Antibody variants against a cupin domain protein

The target was a cupin type-2 domain-containing protein from Alistipes sp.

Target sequence: MERTKAYKYLALASGFRNAKAEPFEVTVEPNDQPIHLNTHPDQEFNLVLVGSLQLQIAGNDIILNEGDSIYFDASKPHGMKALNNKNVKFLAIII

Starting antibody Fv, with heavy (HC) and light (LC) chains each numbered sequentially: VH: EVQLVESGGGLVQPGGSLRLSCAASGFTFTDFDMHWVRQAPGKGLEWVASIDPDDDSTSYADSVKGRFTISADTSKNTAYLQMNSLRAEDTAVYYCARGGPGYPPVGNSLAYWGQGTLVTVSS VL: DIQMTQSPSSLSASVGDRVTITCRASQSRVRYVAWYQQKPGKAPKLLIYSTISLQSGVPSRFSGSRSGTDFTLTISSLQPEDFATYYCQQEKDEPWTFGQGTKVEIK

A model of the two together, with the target as the first chain:
């Protein structure tokens, strides 16, 4: 399981060798910090499971509610934040 | 301005002990993992240990398990490396470094480093 | 443990040359690497994280890329201050492992 201070996450397929897609369950807690933007290779699919997510991607600001999804080029600057002072949980798949 | 300042290095005989300190400033100490990375003279970089100051969870390289203990004192914004049962192969410059605030697909990189402190293990 | 095999071990190049350093991961689950520059007597300095992301304050002549398990650091136009040793680090799993280093010498 990989861990970072900004997010809590669980690798959902860590037992499958040489997976082409890497699925995570991600939980973001509310905080008062500015959104931290990152870039990395690959594409990313997100599906919100619980709560609401603010996604900044390539200079756009997008709100995702439960059941909403997005697919984007992760090499563009992107970052995420929980909305409404509640945890958000989403499925992230890196391809 | 993030600053990391190591201290505590020196000359020690095999079997001896040293405690290294890494004084941190310019950031919220409990928000980031702290790492020790060493470099033997003329050699590459070797990760040694890490600690999450928020919950005191720790990890160690196999080469130091059972001999080295990493710890953190959040009241002093300081990480420590207690090195016991030192061997000649532990001779190195020891750096402390701060891990970045990762994002799930990005993993862990070391954005800030101290100047290093030299540990020499010799008779 | 994940091994990072770096090549070449050293190279000599002229100011203005395009320089390429490669790091191969022993496991395909490694998606991302960091790159560090180290000058004699100094601590390593982060150049690239997450394979492609340029650290703040690092000149844009540095770039990173991935092809399969091969990760590349490119210096598009080598400058005199780029004389240093470069290390890759895999960002997948503990123990956090580094390549053995590449010494870049300016002719």
């Amino acid at each position: 399981m990989e861990r970072t201070k900004a997010y809590k996450y669980l690798a959902l397929a860590s037992g499958f060798r040489n997976a082409k897609a890497e699925p995570f369950e991600v939980t973001v807690e509310p905080n008062d910090q500015p959104i931290h933007l990152n870039t990395h290779p690959d594409q990313e699919f997100n599906l919100v499971l619980v709560g609401s997510l603010q996604l900044q991607i390539a200079g756009n600001d997008i709100i995702l509610n439960e059941g909403d999804s997005i697919y984007f080029d992760a090499s563009k600057p992107h970052g995420m934040k929980a909305l409404n002072n509640k945890n958000v949980k989403f499925l992230a798949i890196i391809i | 301005e993030v600053q990391l300042v190591e201290s505590g290095g020196g000359l020690v005989q095999p079997g001896g002990s040293l405690r290294l300190s890494c004084a941190a400033s310019g950031f919220t100490f409990t928000d980031f993992d702290m790492h020790w990375v060493r470099q033997a003279p003329g050699k590459g970089l070797e990760w040694v240990a890490s600690i999450d100051p928020d919950d005191d969870s720790t990890s160690y390289a196999d080469s130091v398990k059972g001999r080295f203990t990493i710890s953190a004192d959040t009241s002093k914004n300081t990480a420590y490396l207690q090195m016991n049962s030192l061997r000649a192969e532990d001779t190195a410059v020891y750096y402390c470094a701060r891990g970045g605030p990762g994002y799930p697909p990005v993993g862990n990189s070391l954005a800030y480093w101290g100047q290093g402190t030299l540990v020499t293990v010799s008779s | 443990d994940i091994q990072m095999t770096q090549s070449p071990s050293s190279l000599s190049a002229s100011v203005g040359d395009r320089v390429t350093i490669t790091c191969r991961a022993s496991q395909s689950r490694v998606r991302y690497v960091a790159w560090y520059q180290q000058k004699p007597g100094k601590a390593p300095k982060l150049l690239i994280y997450s394979t492609i992301s340029l650290q703040s304050g690092v000149p844009s002549r540095f770039s990173g890329s991935r092809s399969g398990t091969d990760f590349t650091l490119t210096i598009s136009s080598l400058q005199p201050e780029d004389f240093a040793t470069y290390y890759c680090q895999q960002e997948k799993d503990e123990p956090w492992t580094f390549g053995q280093g590449t010494k870049v010498e300016i002719k």

All the structures and binding effects here were predicted by computer, not measured in a laboratory.

Design 1. When glycine in place of LC Thr51 was modeled, the complex was destabilized. This threonine in CDR-L2 had rested against target Pro41. With glycine the antibody could not be placed reliably, perhaps because it had lost that small supporting surface and gained backbone flexibility. We kept the starting sequence as the working design.

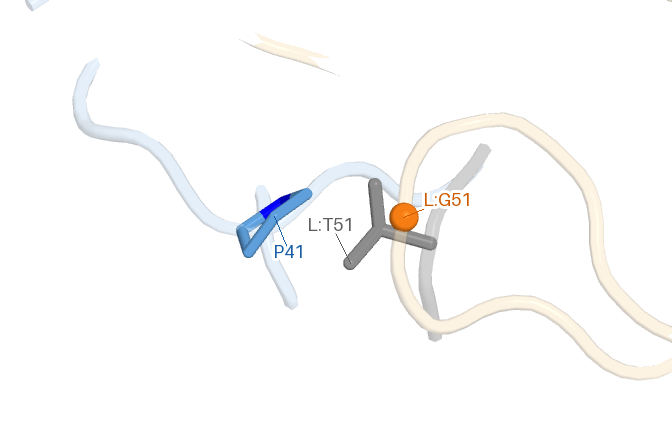
Glycine in place of LC Thr51 near target Pro41, with the old side chain gray, the new residue orange and the target blue. Dashes in these pictures mark polar contacts in a single prediction; only those that persist from model to model count as bonds in the text.

Design 2. With threonine in place of HC Pro104 and leucine in place of HC Val106, predicted binding was better. In CDR-H3, the proline had lain against target Tyr7 and Tyr9, whereas threonine hydrogen-bonded to target Arg3. Valine had touched target His40, while the longer leucine reached target Tyr9 and Ile94, a suitably hydrophobic pair. Either change may have offset the losses elsewhere, including HC Asp33's salt bridge to target Arg3. Both entered the working design.

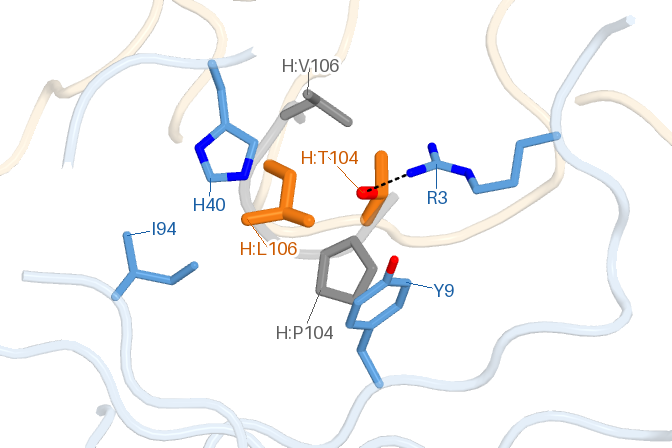
The HC Pro104 to threonine and Val106 to leucine mutations, superimposed, with target Arg3, Tyr9, His40 and Ile94.

Design 3. Glutamate in place of HC Asp54 was predicted to be about indistinguishable from the working design. The aspartate in CDR-H2 only grazed target Lys5, and the longer glutamate made a salt bridge with it. The cost of shedding water may have cancelled the attraction. We kept aspartate.

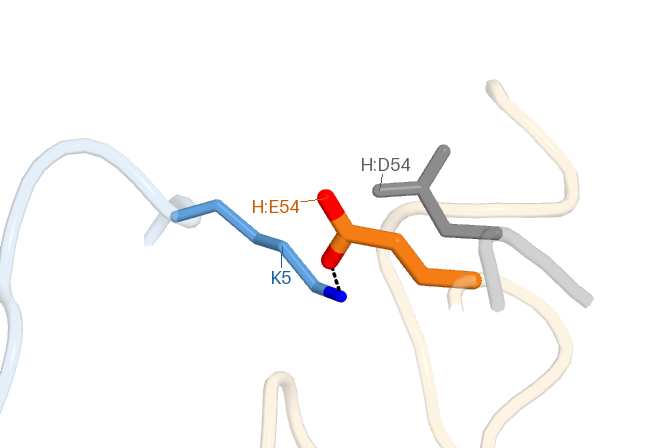
Glutamate in place of HC Asp54, beside target Lys5.

Design 4. After we put arginine in place of HC Gly107, histidine in place of LC Tyr32 and serine in place of LC Ile52, predicted affinity was far lower. The glycine had hardly met the target. The tyrosine, however, had hydrogen-bonded to target His40 and Asp42, and the isoleucine had covered target Thr39, His40, Pro41 and Ser75. Smaller side chains may have uncovered this loop, though no dependable pose emerged to show it. None was retained.

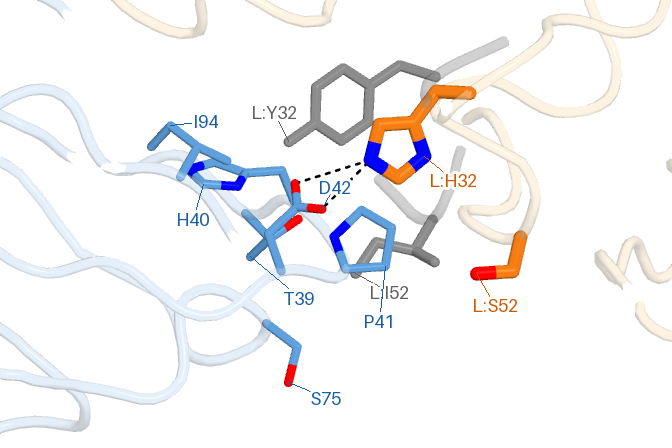
Histidine in place of LC Tyr32 and serine in place of LC Ile52, around target Thr39 to Asp42.

Design 5. With alanine in place of HC Pro105 and serine in place of LC Thr51, modeled engagement of the target waned sharply. The proline had sat against target Tyr9 and Phe24, and the threonine against target Pro41. Both mutations trimmed nonpolar surface, a plausible cause, but the variant's pose was too uncertain to interpret. We dropped both.

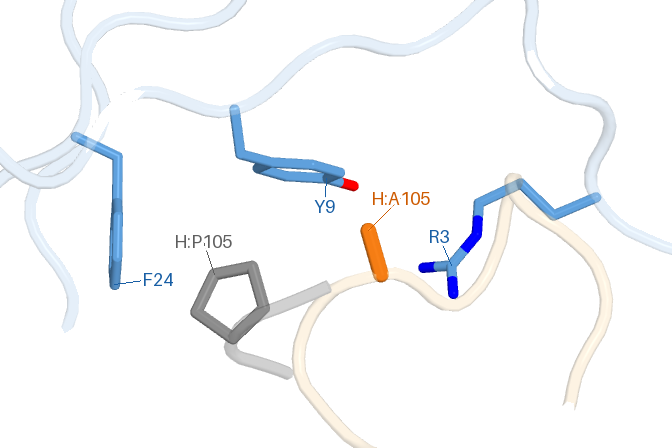
Alanine in place of HC Pro105, overlaid on the earlier pose, with target Arg3, Tyr9 and Phe24.

Design 6. The computed call for isoleucine in place of LC Tyr32 and leucine in place of LC Ile52 was a large loss. Isoleucine could not supply the tyrosine's hydrogen bonds to target His40 and Asp42, and leucine branched differently beside target Pro41. With no trustworthy pose, we could only suspect that this loop needed more than hydrophobicity. The working design stood.

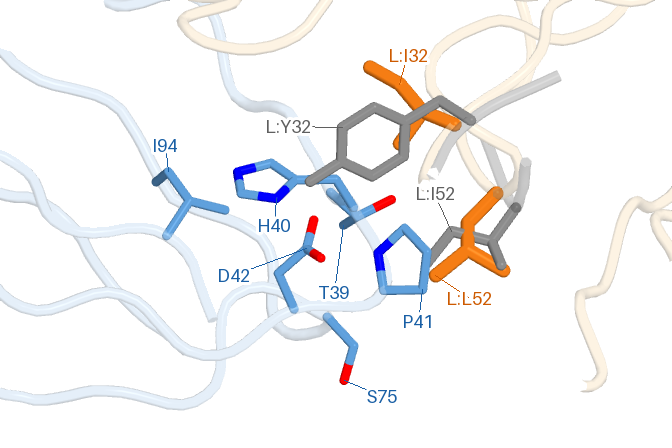
Isoleucine in place of LC Tyr32 and leucine in place of LC Ile52, near target His40, Pro41 and Asp42.

Design 7. When isoleucine in place of HC Phe29 and glutamate in place of HC Pro101 were modeled, the complex was stabilized. Neither residue at HC 29 made lasting contact with the target. The proline had leaned on target Arg3 and Thr4, whereas glutamate lay against target His36 and made a backbone hydrogen bond to target Asn38. HC Tyr103 also gained contacts with target Val26 and Asn38. Removing proline may have let CDR-H3 settle, although neither mutation was tested alone. We carried both forward.

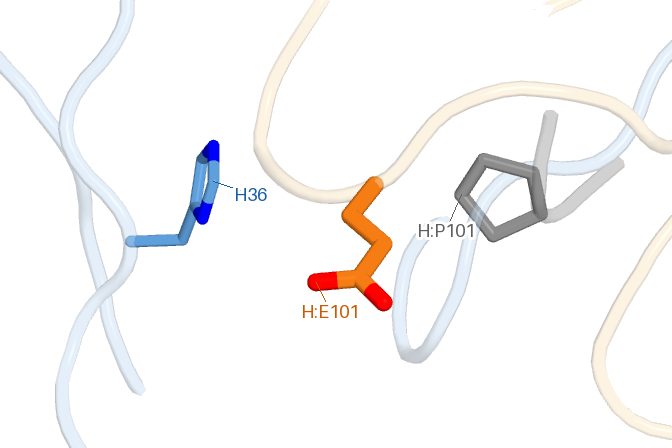
Glutamate in place of HC Pro101, with the designs superimposed beside target His36.

Design 8. With methionine in place of both HC Tyr103 and HC Pro105, predicted binding was worse. The tyrosine had filled a pocket lined by target Tyr7, Tyr9, Val26, Glu44, His78, Met80 and Phe90, hydrogen-bonding to Glu44. Its replacement, with no ring or hydroxyl, touched only Tyr7. At HC 105, methionine traded target His40 and Ile94 for Tyr9, Phe24 and Val26, apparently without making up the difference. Neither was kept.

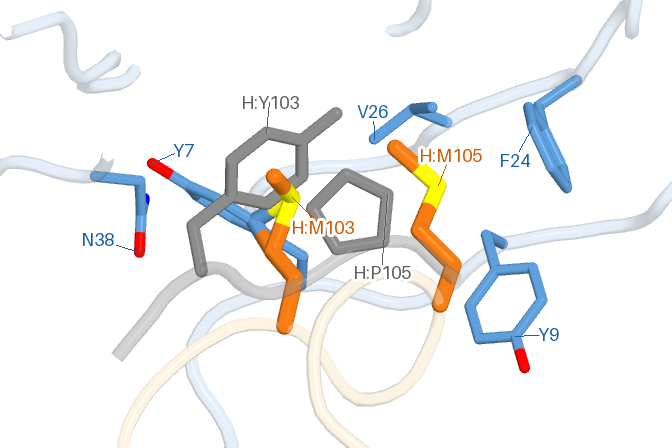
Methionines in place of HC Tyr103 and Pro105, superimposed, with target Tyr7, Tyr9, Phe24, Val26 and Asn38.

Design 9. Valine in place of HC Leu106, together with tryptophan in place of LC Tyr32, was predicted to bind much more loosely. Leucine had spanned target Glu22, Phe24 and Ile94, but valine merely brushed Phe24. Tryptophan touched target Pro41 and Ile94 while giving up the tyrosine's hydrogen bonds, so a larger ring seemed a poor substitute for the hydroxyl. We discarded the pair.

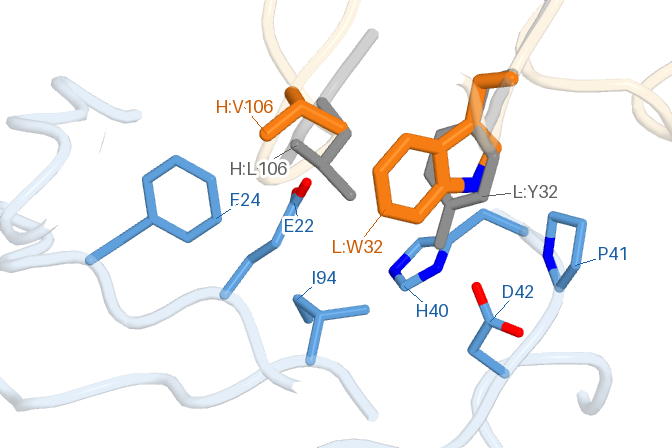
Tryptophan in place of LC Tyr32 and valine in place of HC Leu106, with target Glu22, Phe24, His40 to Asp42, and Ile94.

Design 10. After we put arginine in place of LC Lys92, predicted affinity was higher. Both residues formed a salt bridge from CDR-L3 to target Glu22, but arginine's flat, branched tip may have paired better with the carboxylate. Elsewhere, HC Asp31 gained a backbone hydrogen bond with target Lys5, and HC Phe32 met target Thr4. Arginine joined the working design.

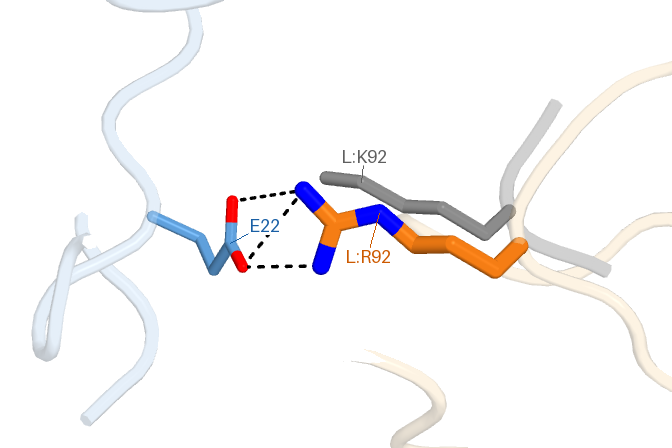
Arginine in place of LC Lys92, beside target Glu22.

Design 11. With serine in place of HC Thr30, phenylalanine in place of LC Tyr49 and aspartate in place of LC Glu94, modeled engagement intensified. The framework phenylalanine stayed against target Asn38 without the tyrosine's hydrogen bond, and the other two new residues made no persistent contact. HC Asp52 gained a salt bridge to target Lys8, but the mutated residues' own contacts did not explain the improvement. All three went forward.

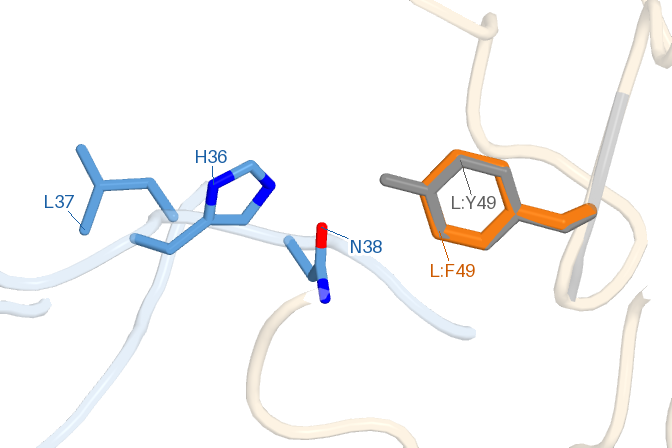
Phenylalanine in place of LC Tyr49, near target His36, Leu37 and Asn38.

Design 12. The computed call for histidine in place of HC Glu101 and isoleucine in place of HC Gly102 was a heavy loss. Histidine gave up the glutamate's hold on target His36 and Asn38. Glycine had skimmed target Tyr7, Tyr9, His36 and Asn38, while isoleucine lay against target Arg3. HC Tyr103 lost target Val26 and Phe90, suggesting that the added bulk had shifted it in its pocket. We kept neither.

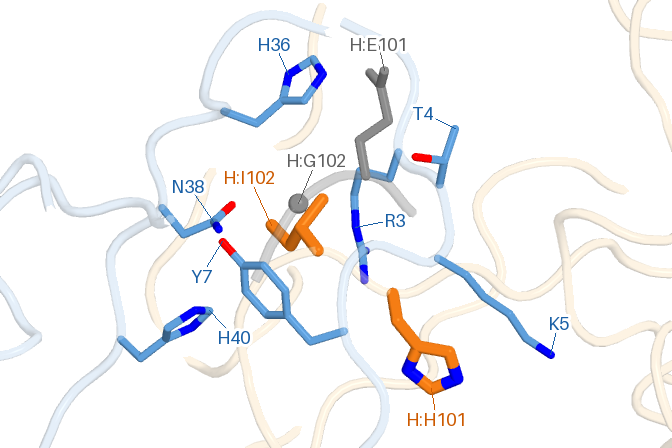
Histidine in place of HC Glu101 and isoleucine in place of HC Gly102, with target Arg3, Thr4, His36 and Asn38.

Design 13. When proline in place of HC Thr104 and tyrosine in place of LC Phe49 were modeled, the complex was destabilized. Both restored starting residues. Proline touched target His40 but lost the threonine's backbone hydrogen bond to target Tyr9, possibly because it has no amide hydrogen. Tyrosine only grazed target Asn38, and HC Glu101 and Tyr103 lost their backbone bonds to that residue. The working design was unchanged.

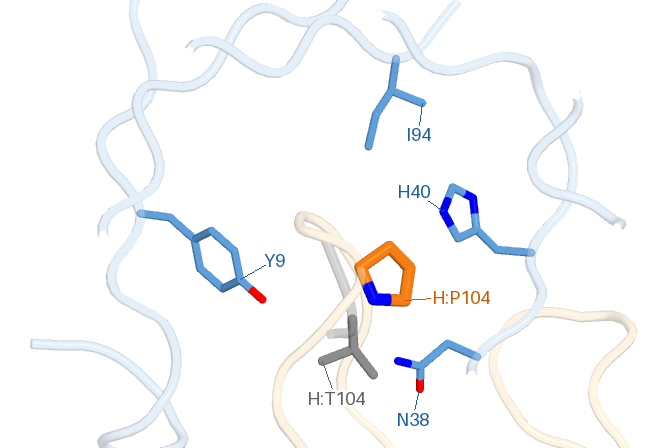
Proline in place of HC Thr104, with target Tyr9, Asn38, His40 and Ile94.

Design 14. With tryptophan in place of HC Asp31 and glycine in place of HC Asp54, predicted binding was better. Where aspartate had skimmed the target's N-terminal segment, tryptophan laid a broad CDR-H1 surface against target Arg3 and Thr4. Glycine surrendered a salt bridge to target Lys8, but HC Ser30 now hydrogen-bonded to the backbone of target Arg3, and HC Asp33 and Asp52 closed against target Lys5. A snugger fit probably outweighed the lost charge pairing. We adopted both.

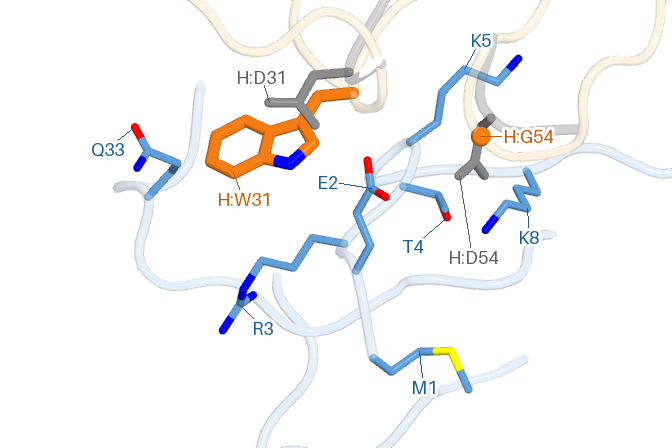
Tryptophan in place of HC Asp31 and glycine in place of HC Asp54, with target Arg3, Thr4, Lys5 and Lys8.

Design 15. Proline in place of HC Ser30, together with arginine in place of HC Tyr103, was predicted to bind far more weakly. Proline lost the serine's bond to target Arg3. Arginine made only a backbone hydrogen bond to target Tyr9, abandoning the tyrosine's pocket contacts. Even with target Glu44 available, that largely nonpolar pocket seemed ill suited to a charged side chain. Both were set aside.

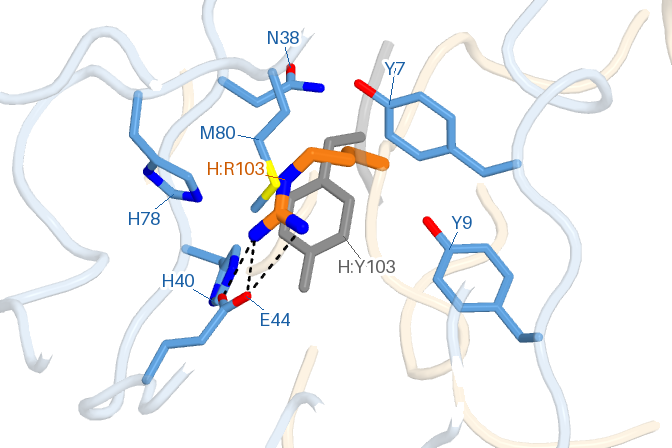
Arginine in place of HC Tyr103, with target Tyr7, Tyr9, Glu44, His78 and Met80.

Design 16. After we put aspartate in place of HC Ser30, tyrosine in place of HC Trp31 and glycine in place of HC Pro105, predicted affinity was much lower. The first two positions had held target Arg3 and Thr4, and the proline had nestled among target Tyr9, Phe24, His40 and Ile94. Glycine may have loosened CDR-H3, but no reliable pose emerged and the effects could not be separated. None went forward.

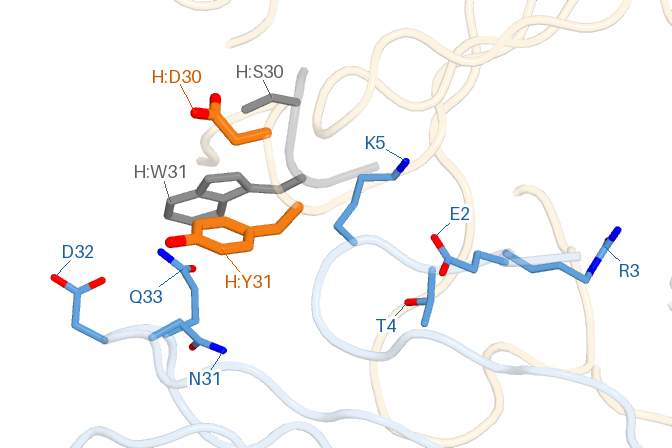
Aspartate in place of HC Ser30 and tyrosine in place of HC Trp31, near target Glu2 to Lys5.

Design 17. With aspartate in place of HC Gly54 and arginine in place of LC Tyr32, modeled engagement waned steeply, leaving the pose uncertain. Glycine had only brushed target Thr4, and earlier working designs had tolerated aspartate there. Suspicion therefore fell on losing the tyrosine's ring and hydrogen bonds at target His40, Pro41 and Asp42. We retained neither.

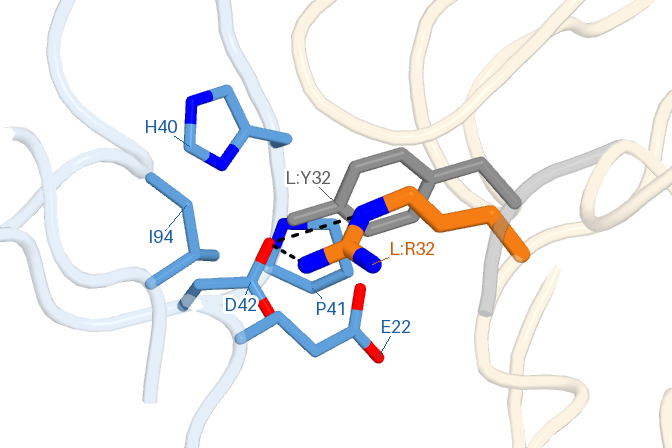
Arginine in place of LC Tyr32, with target Glu22, His40, Pro41 and Asp42.

Design 18. The computed call for arginine in place of HC Gly54 and threonine in place of LC Ser50 was a loss. Arginine gained a salt bridge to target Glu29 and contacts with target Lys5, but brought its positive charge near target Lys8. Threonine kept the serine's contact with target His40 and added a hydrogen bond to the backbone of target Thr39. Repulsion, along with lost contacts at HC Ser30, Asp52 and Leu106, may have outweighed these additions. Both were dropped.

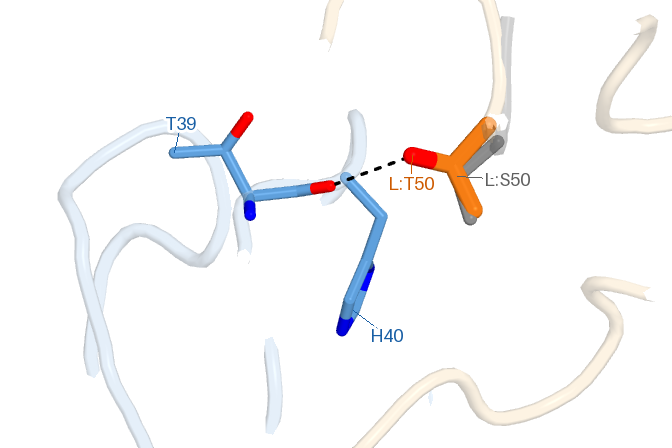
Threonine in place of LC Ser50, beside target Thr39 and His40.

Design 14 was the best overall, with a confidently modeled interface and far better predicted binding than the start.

Final sequence: VH: EVQLVESGGGLVQPGGSLRLSCAASGFTISWFDMHWVRQAPGKGLEWVASIDPGDDSTSYADSVKGRFTISADTSKNTAYLQMNSLRAEDTAVYYCARGGEGYTPLGNSLAYWGQGTLVTVSS VL: DIQMTQSPSSLSASVGDRVTITCRASQSRVRYVAWYQQKPGKAPKLLIFSTISLQSGVPSRFSGSRSGTDFTLTISSLQPEDFATYYCQQERDDPWTFGQGTKVEIK

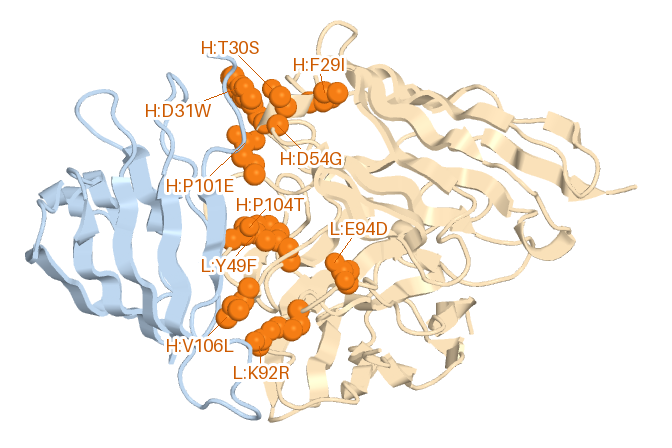
The final complex, with the target pale blue, the antibody pale orange and side chains that differ from the start as orange spheres.

The predictions favored two tyrosine anchors: HC Tyr103 in the target's pocket, bonded to Glu44, and LC Tyr32 against the target's His40 to Asp42 loop. Every design replacing either fared worse, though always with other mutations present. Around the first, they favored Glu101, a compact Gly102, Thr104, a rigid Pro105 and a hydrophobic Leu106 on the HC. Around the second, they favored branched LC Thr51 and Ile52 against target Pro41.

At the edges, the preferred arrangement paired LC Arg31, Arg66 and Arg92 with the target's acidic Glu22 and Asp42, and HC Asp33 and Asp52 with target Lys5. Serine at HC 30, a broad aromatic at HC 31 and glycine at HC 54 suited the target's N-terminal segment. The predictions argued against shrinking the side chains that cover target Pro41, crowding or loosening CDR-H3, placing positive charge near target Lys8, and assuming that an extra salt bridge would tighten binding.